Fitting a minibinder to a charged and aromatic site on a DUF4158 protein

A surface that mixes charged groups with aromatic and aliphatic side chains poses a double problem: a binder must cover the greasy parts without stranding a charge away from water or a partner. The target here, a DUF4158 domain-containing protein from Micromonospora, presented such a surface across its helices and loops.

Target sequence: MTTIEQLERDVWPDPGPDDSFLVRRCTELRRKPLAEFTVEDLRIMFGQQIGVPALLPLAVQVLLCDPLAEGDYYPGDLLSNVLRLPDSAWSSRRAERKRLASVLAELVAGPPFSDPDLRPRDPARLLRDAIVRFLNR

Starting binder, 91 residues: HIQSRKFKFRGEEYEFSWYEEDDIYHLIISNGKGSVAFYLYPDLSASYETRGNFPGFDTLRLILKELKKHLNDEEKKIFVLLIKAFLQFYR

The predicted pose of the binder on its target:
């Protein structure tokens, strides 16, 4: 029953009919039990950087099991958003960051990411480069 | 050379055209009353423009989700690049 709204002690106003999808959805997700979050829910919230302290352990748990977990759009769309987090987001989660880094290091050591002939416009190359940057911070 | 394909979303028929010209990938989606065109440039930046009466972001994101189901494996790779760039506008 724990929600972001409860953990942050910050109640957003109810959205109106003129509010965008993202405003409505993020408000709904702030009130959603954390145990019920889907990969797409996480993708949205990390894309907006809303509720990150509460959600980061859940996102890491998902990514440790399947680093290419797919929300609505493409394999690794959650990971892509998590990799864009500022380093400060990890300050209280260094153990989780280290575990994720280990899984990602193994991921990029194998196919398709290990292929030296990946073209510059291949999504696998872009994701590999983002992972390598994450590993080197 | 432009080849269009059709799909339905919420009871309306849409067409899309997908092609490369001068190393720029074009994805054009039309509903008969308007269109949106997405461009993916060689440096992997993207832009888009709308014409006529075409749905805004709230609906367009759902249209893109449905359109994905109609793409082959190679088209999906370019779609990932385009969608990643597009979604970053709504961070």
């Amino acid at each position: 029953m724990t929600t972001i709204e409860q953990l942050e002690r910050d109640v957003w106003p109810d959205p109106g009919p003129d509010d965008s999808f993202l405003v409505r959805r993020c408000t709904e997700l702030r009130r959603k039990p954390l145990a019920e979050f889907t990969v797409e829910d996480l993708r949205i919230m990390f894309g907006q950087q809303i509720g990150v302290p509460a959600l980061l352990p859940l996102a890491v748990q998902v990514l440790l099991c399947d680093p290419l977990a797919e929300g609505d759009y493409y394999p690794g769309d959650l990971l892509s958003n998590v990799l864009r987090l500022p380093d400060s987001a990890w300050s209280s989660r260094r153990a989780e960051r280290k575990r994720l880094a280990s899984v990602l290091a193994e991921l990029v050591a194998g196919p398709p990411f290990s292929d030296p002939d990946l073209r510059p416009r291949d999504p696998a190359r872009l994701l590999r480069d983002a992972i390598v940057r994450f590993l080197n911070r | 050379h432009i080849q269009s394909r059709k799909f339905k979303f919420r009871g309306e028929e849409y067409e899309f055209s997908w092609y490369e010209e001068d190393d720029i990938y074009h994805l054009i989606i039309s509903n008969g009353k308007g269109s949106v065109a997405f461009y993916l440039y060689p440096d992997l930046s993207a832009s888009y423009e709308t014409r006529g009466n075409f749905p805004g972001f709230d609906t367009l994101r759902l249209i893109l989700k449905e359109l994905k189901k109609h793409l082959n494996d190679e088209e999906k790779k370019i779609f990932v690049l385009l969608i990643k760039a597009f979604l970053q506008f709504y961070r």

All structures and binding outcomes below were computed, and none was measured. Each variant was made from, and compared with, the best design up to that point, called the parent. Mutations always refer to the binder.

1. Lys77Gln/Gln88Lys altered the binder's second helix, where Lys77 formed a salt bridge with target Asp122 and packed against Pro123, and Gln88 rested on target Arg84. The variant ranked lower. Gln77 kept only the proline contact, while Lys88 found no steady partner. Removing a positive charge near an aspartate and adding one near an arginine could each have hurt.

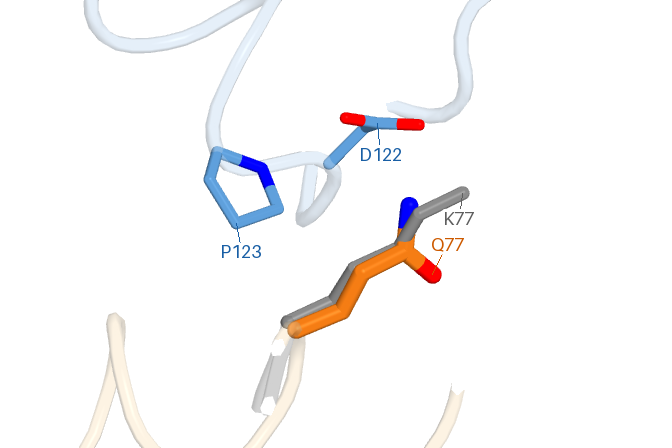
Lys77Gln beside target Asp122 and Pro123, with the old side chain gray, the new one orange and target residues blue. Throughout, dashed lines are the polar contacts of just the one model drawn; the text counts only contacts that most of the models share.

2. Lys65Asn/Leu81Ile changed a first-helix lysine paired with target Asp72 and a second-helix leucine lying against target Arg121, Pro123 and Leu126. Predicted affinity decreased sharply, and the binder could not be placed reliably. Asparagine cannot form a salt bridge, and isoleucine branches closer to the backbone than leucine, so either might have spoiled the fit.

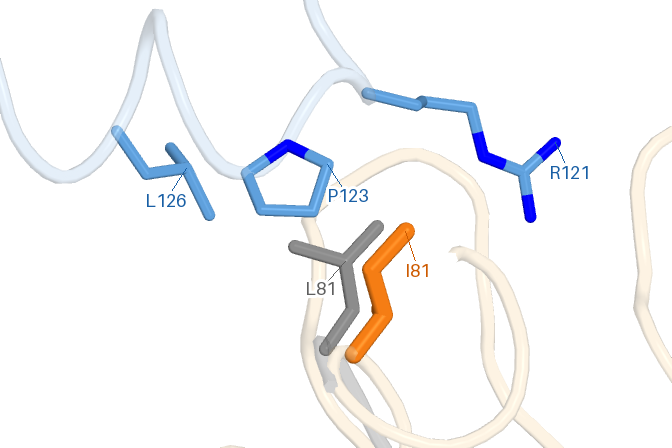
Leu81Ile overlaid on the parent's pose, with target Arg121, Pro123 and Leu126.

3. Leu44Lys/Leu81Ala/Tyr90Leu replaced two leucines that shared target Arg121 and Leu126, along with a loop tyrosine that touched target Leu22 and hydrogen-bonded to the backbone of target Gln48. This was predicted to weaken binding greatly, leaving no trustworthy complex. Plausibly, lysine brought repulsion near the arginine while alanine left a gap.

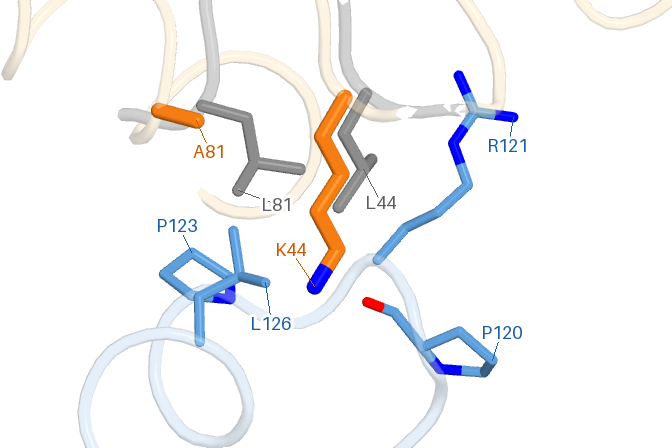
Leu81Ala and Leu44Lys overlaid on the parent's pose, with target Pro120, Arg121, Pro123 and Leu126.

4. In Arg61Tyr/Lys65Glu, both mutations fell in the first helix, where Arg61 lay on target Phe21 and Lys65 paired with target Asp72. The variant ranked far lower, with its placement uncertain. Setting a carboxylate opposite Asp72 was a likely cause, although the tyrosine may have contributed.

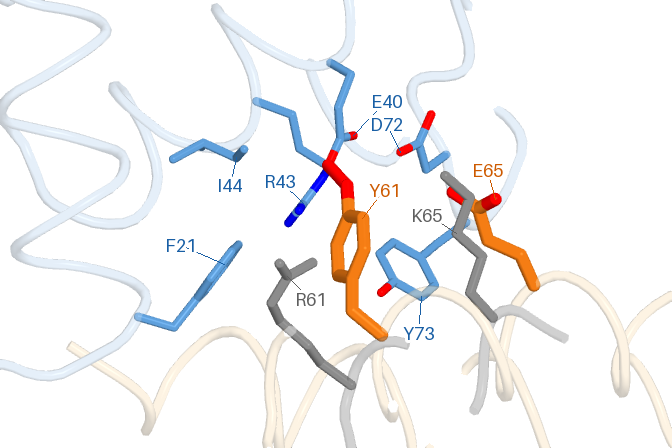
Arg61Tyr and Lys65Glu with target Phe21, Arg43, Asp72 and Tyr73.

5. Glu20Asp/Tyr41Phe/Lys77Glu involved two strand residues at target Arg121, which Glu20 salt-bridged and Tyr41 grazed, plus the lysine paired with target Asp122. Predicted affinity decreased. Neither Asp20 nor Phe41 held a contact, and binder Leu81 left target Leu126. Glu77 reached target Arg119 but sat near the like-charged Asp122, so its new salt bridge apparently did not repay the losses.

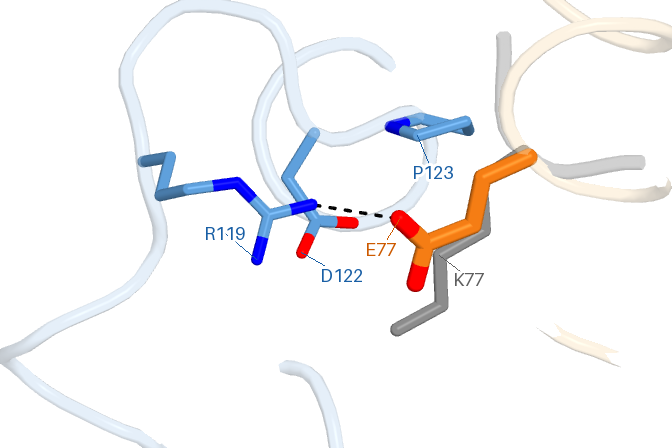
Lys77Glu with target Arg119, Asp122 and Pro123.

6. Asp58Gln/Lys84Ala exchanged one residue in each helix, which had packed on target Phe21 and Tyr74 respectively. The pair was predicted to weaken binding. Gln58 touched target Ser20 as well as Phe21, but Ala84 scarcely reached Tyr74. Binder Leu44 also lost target Arg121 and Leu126, suggesting a loosening beyond the mutated sites.

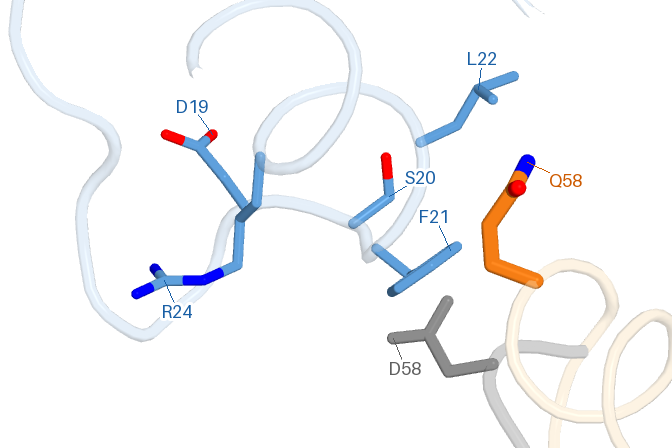
Asp58Gln with target Ser20, Phe21 and their neighbours.

7. Glu20Gln/Leu44Ile/Lys68Met changed two partners of target Arg121 and a first-helix lysine that salt-bridged target Glu70, hydrogen-bonded to the backbone of Asp72 and Tyr73, and packed on Tyr73. The variant ranked much lower and yielded no dependable structure of the complex. Neutralizing two paired charges probably cost too much, particularly as methionine cannot donate lysine's hydrogen bonds.

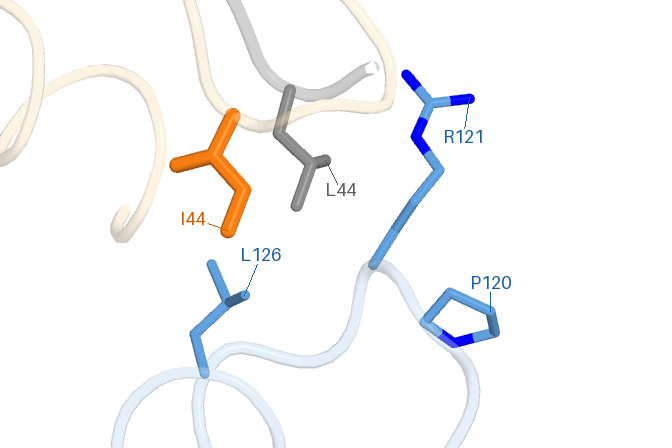
Leu44Ile overlaid on the parent's pose, with target Pro120, Arg121 and Leu126.

8. Asp58Asn/Ile83Trp altered the aspartate against target Phe21 and a second-helix isoleucine against target Tyr73. A large decrease in predicted affinity followed, and the binding orientation became doubtful. The bulky indole may have crowded Tyr73, though the loss of charge at position 58 was not tested separately.

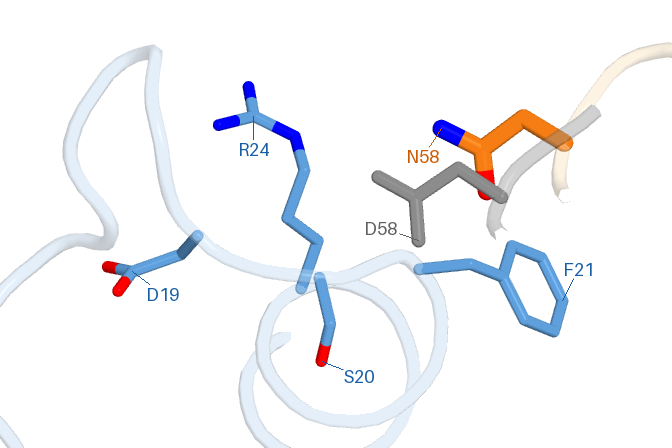
Asp58Asn with target Asp19, Ser20, Phe21 and Arg24.

9. Gly56Pro/Tyr90Glu replaced a loop glycine with no steady target contact and the tyrosine at target Leu22 and Gln48. The variant ranked higher and became the parent. Glu90 still packed on Leu22 and traded the hydrogen bond for a salt bridge with target Arg43. That pairing may have helped, as may stiffening of the loop by Pro56, which stayed off the target.

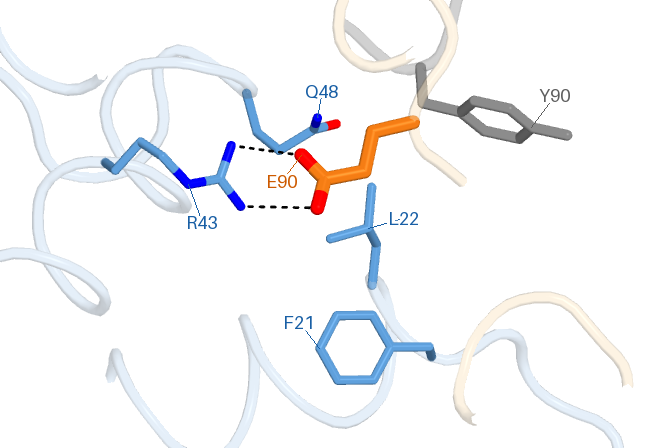
Tyr90Glu with target Phe21, Leu22, Arg43 and Gln48.

10. Arg61Lys/Glu90Ile changed the arginine on target Phe21 and the glutamate at target Leu22 and Arg43. Predicted affinity decreased. Lys61 turned toward target Asp72 and Tyr73, forming a salt bridge, while Ile90 retained only Leu22. The result was consistent with an acid being useful at position 90.

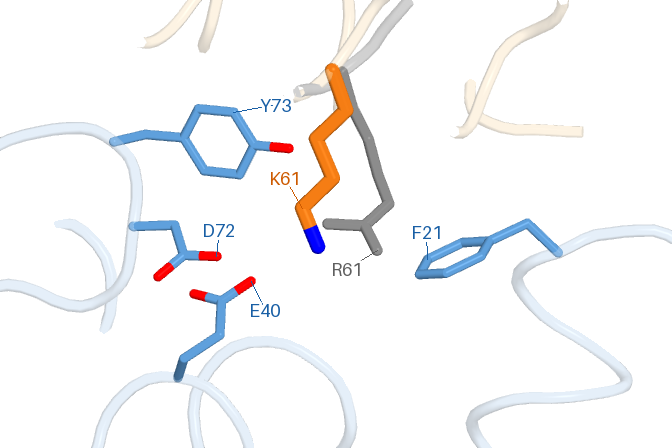
Arg61Lys with target Phe21, Glu40, Asp72 and Tyr73.

11. Lys68Phe/Lys84Phe/Arg91Ile made three basic residues hydrophobic. Lys68 had engaged target Glu70 and Tyr73, Lys84 had touched target Tyr74, and terminal Arg91 had shared a backbone hydrogen bond with target Leu22. The variant ranked lower. Phe84 found target Ser80 and Leu126, but Phe68 and Ile91 made only glancing contacts. Binder Leu44, Leu87 and Glu90 lost contacts too, so the new packing apparently could not compensate.

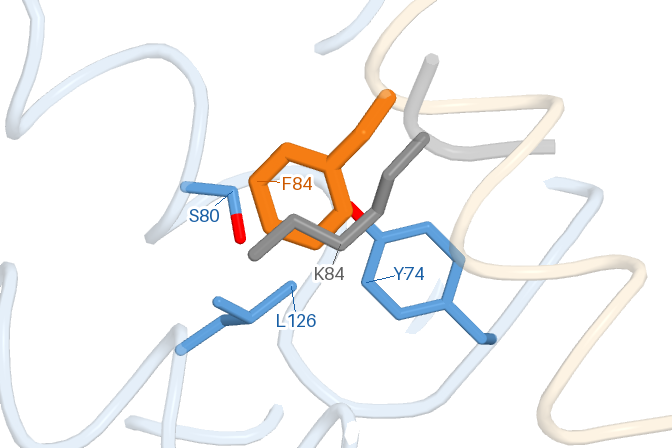
Lys84Phe with target Tyr74, Ser80 and Leu126.

12. Arg61Glu/Leu81Met altered the residue on target Phe21 and the leucine against target Arg121, Pro123 and Leu126. It was predicted to weaken binding severely. Both new side chains kept those partners, and Glu61 even hydrogen-bonded to target Tyr73, so their contacts did not explain the drop. An acid near target Asp72 may have been unfavorable, and elsewhere binder Leu44, Ile83 and Glu90 each lost a contact.

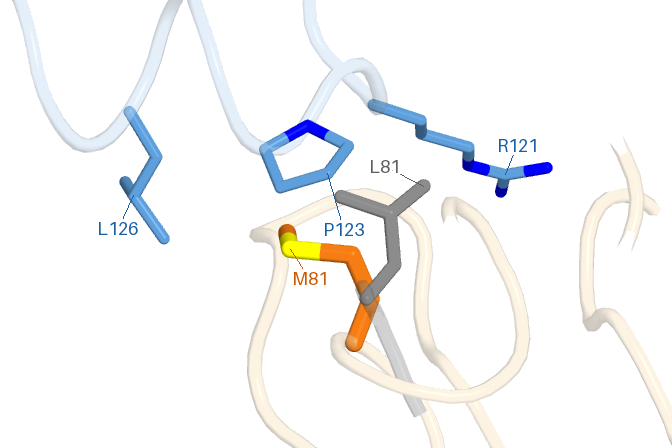
Leu81Met with target Arg121, Pro123 and Leu126.

13. Leu44Met/Arg91Gln replaced the strand leucine on target Arg121 and Leu126 and the terminal residue bonded to target Leu22. Predicted affinity was essentially unchanged, and the parent was retained. Met44 kept Arg121 but not Leu126. Gln91 preserved the hydrogen bond, presumably because it involved only backbone atoms.

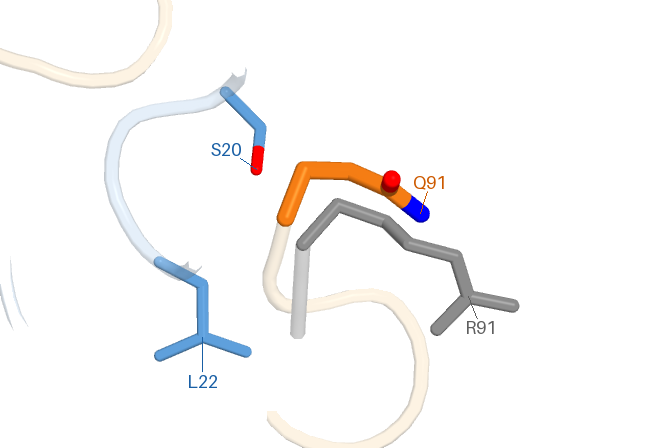
Arg91Gln with target Ser20 and Leu22.

14. Lys65Glu/Lys77Leu removed the lysines paired with target Asp72 and Asp122. The variant ranked far lower, and no credible docking emerged. With one attraction turned to repulsion and the other erased, the binder probably no longer complemented these acidic loops.

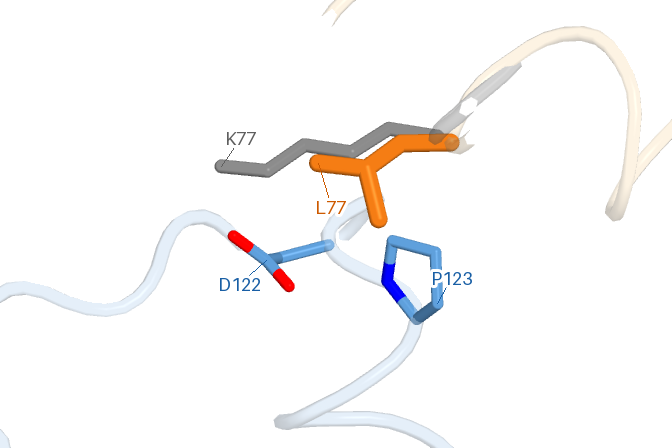
Lys77Leu overlaid on the parent's pose, with target Asp122 and Pro123.

15. Arg61Lys/Lys77Arg/Lys84Leu changed helix residues facing target Phe21, Asp122 with Pro123, and Tyr74, respectively. Predicted affinity increased greatly, making this the parent. Lys61 stayed on Phe21, Arg77 packed on Pro123 without a steady salt bridge, and Leu84 brushed target Tyr74 and Leu126. Binder Leu40 and Lys68 gained hydrogen bonds, to target Arg121 and Asp72, while Asp58 and Leu81 lost packing. A subtle reseating may have helped, but the contacts did not clearly account for so large a gain.

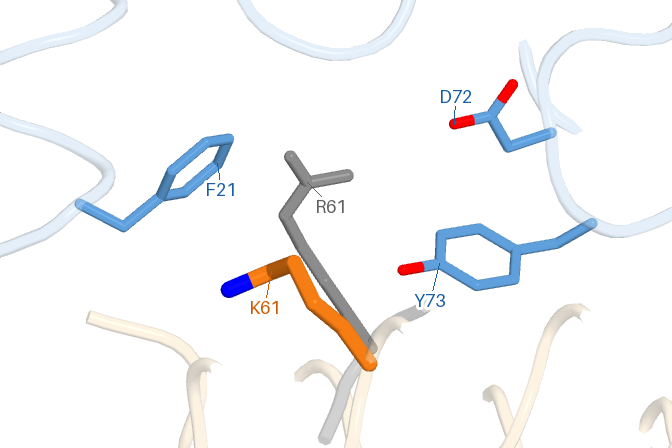
Arg61Lys with target Phe21, Asp72 and Tyr73.

16. Tyr48Lys/Lys61Arg replaced a strand tyrosine that had no steady target contact and restored arginine where lysine had lain on target Phe21. This was predicted to strengthen binding, and both mutations were carried forward. Lys48 made no steady contact, while Arg61 packed on Phe21. Binder Asp58 regained Phe21 and hydrogen-bonded to its backbone, and Arg91 formed a backbone hydrogen bond with target Ser20. Arginine may have organized this patch better, though an indirect effect of Lys48 remained possible.

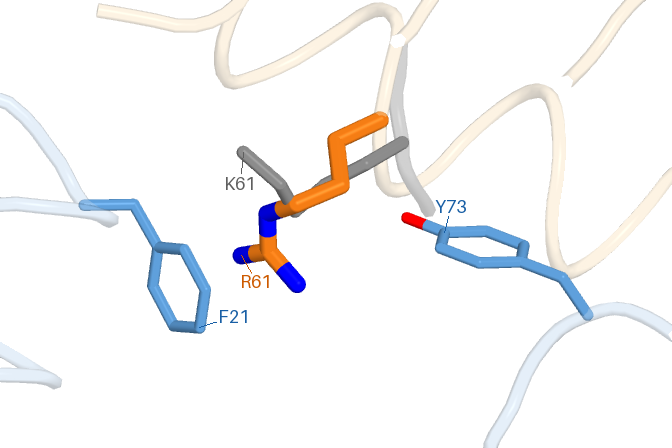
Lys61Arg with target Phe21 and Tyr73.

17. Tyr25Trp/Arg61Trp put indole rings in place of a strand tyrosine on target Arg121 and the arginine on target Phe21. The variant ranked much lower. Both tryptophans kept those partners, and extra packing appeared at target Ser20 and Tyr73, so the contacts offered no explanation. Strain from the larger rings or the lost positive charge might have been responsible.

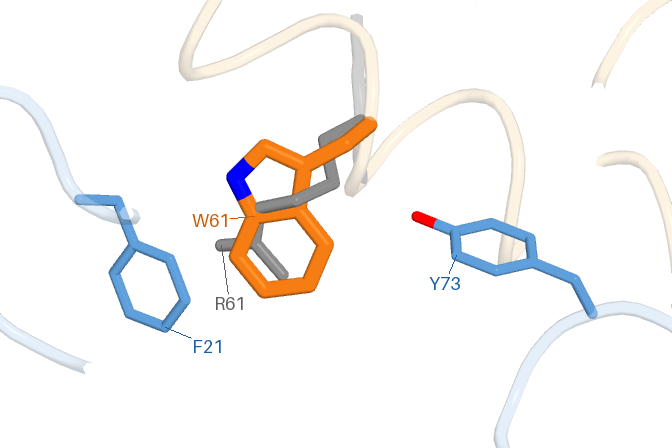
Arg61Trp with target Phe21 and Tyr73.

The best design was variant 16, which carried Tyr48Lys/Gly56Pro/Lys77Arg/Lys84Leu/Tyr90Glu. It ranked far higher than the start and had a confidently modelled interface.

Final binder: HIQSRKFKFRGEEYEFSWYEEDDIYHLIISNGKGSVAFYLYPDLSASKETRGNFPPFDTLRLILKELKKHLNDEEKRIFVLLILAFLQFER

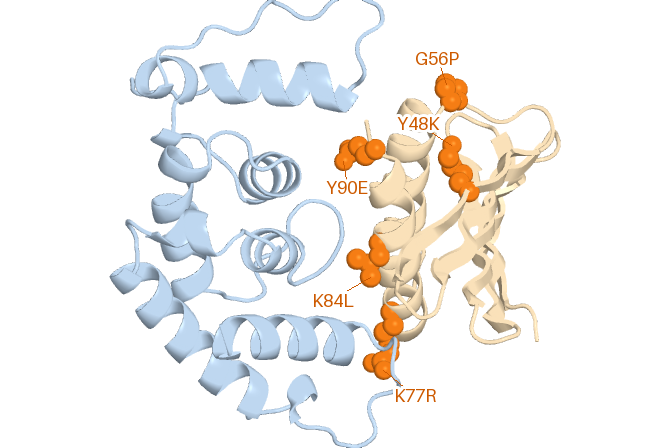
The final complex, with the target pale blue, the binder pale orange and side chains that differ from the start as orange spheres.

The predictions favored positive charges facing the target's acidic loops: binder Lys65 at Asp72, Lys68 at Glu70 and the adjoining backbone, and Arg77, which paired with Asp122 in the final model. Around target Arg121, they favored the binder's Glu20 for a salt bridge, Asp23, Leu40 and Tyr41 for backbone hydrogen bonds, and Tyr25, Leu44 and Leu81 for packing, with methionine tolerated at 44. Binder Val80 and Ile83 supplied modest hydrophobic side chains for target Tyr73, Tyr74 and Pro123, while binder Asp58 and a basic residue at 61 suited target Phe21. Leucine at binder position 84 and glutamate at 90 accompanied gains, although the glutamate's salt bridge with target Arg43 was absent from the final model.

The predictions disfavored acids at binder positions 61, 65 and 77, neutral replacements for the paired lysines, substitutes for Leu81, and larger aromatics at 25, 61, 68 and 83. Because every variant combined mutations, these preferences remained inferences rather than isolated effects.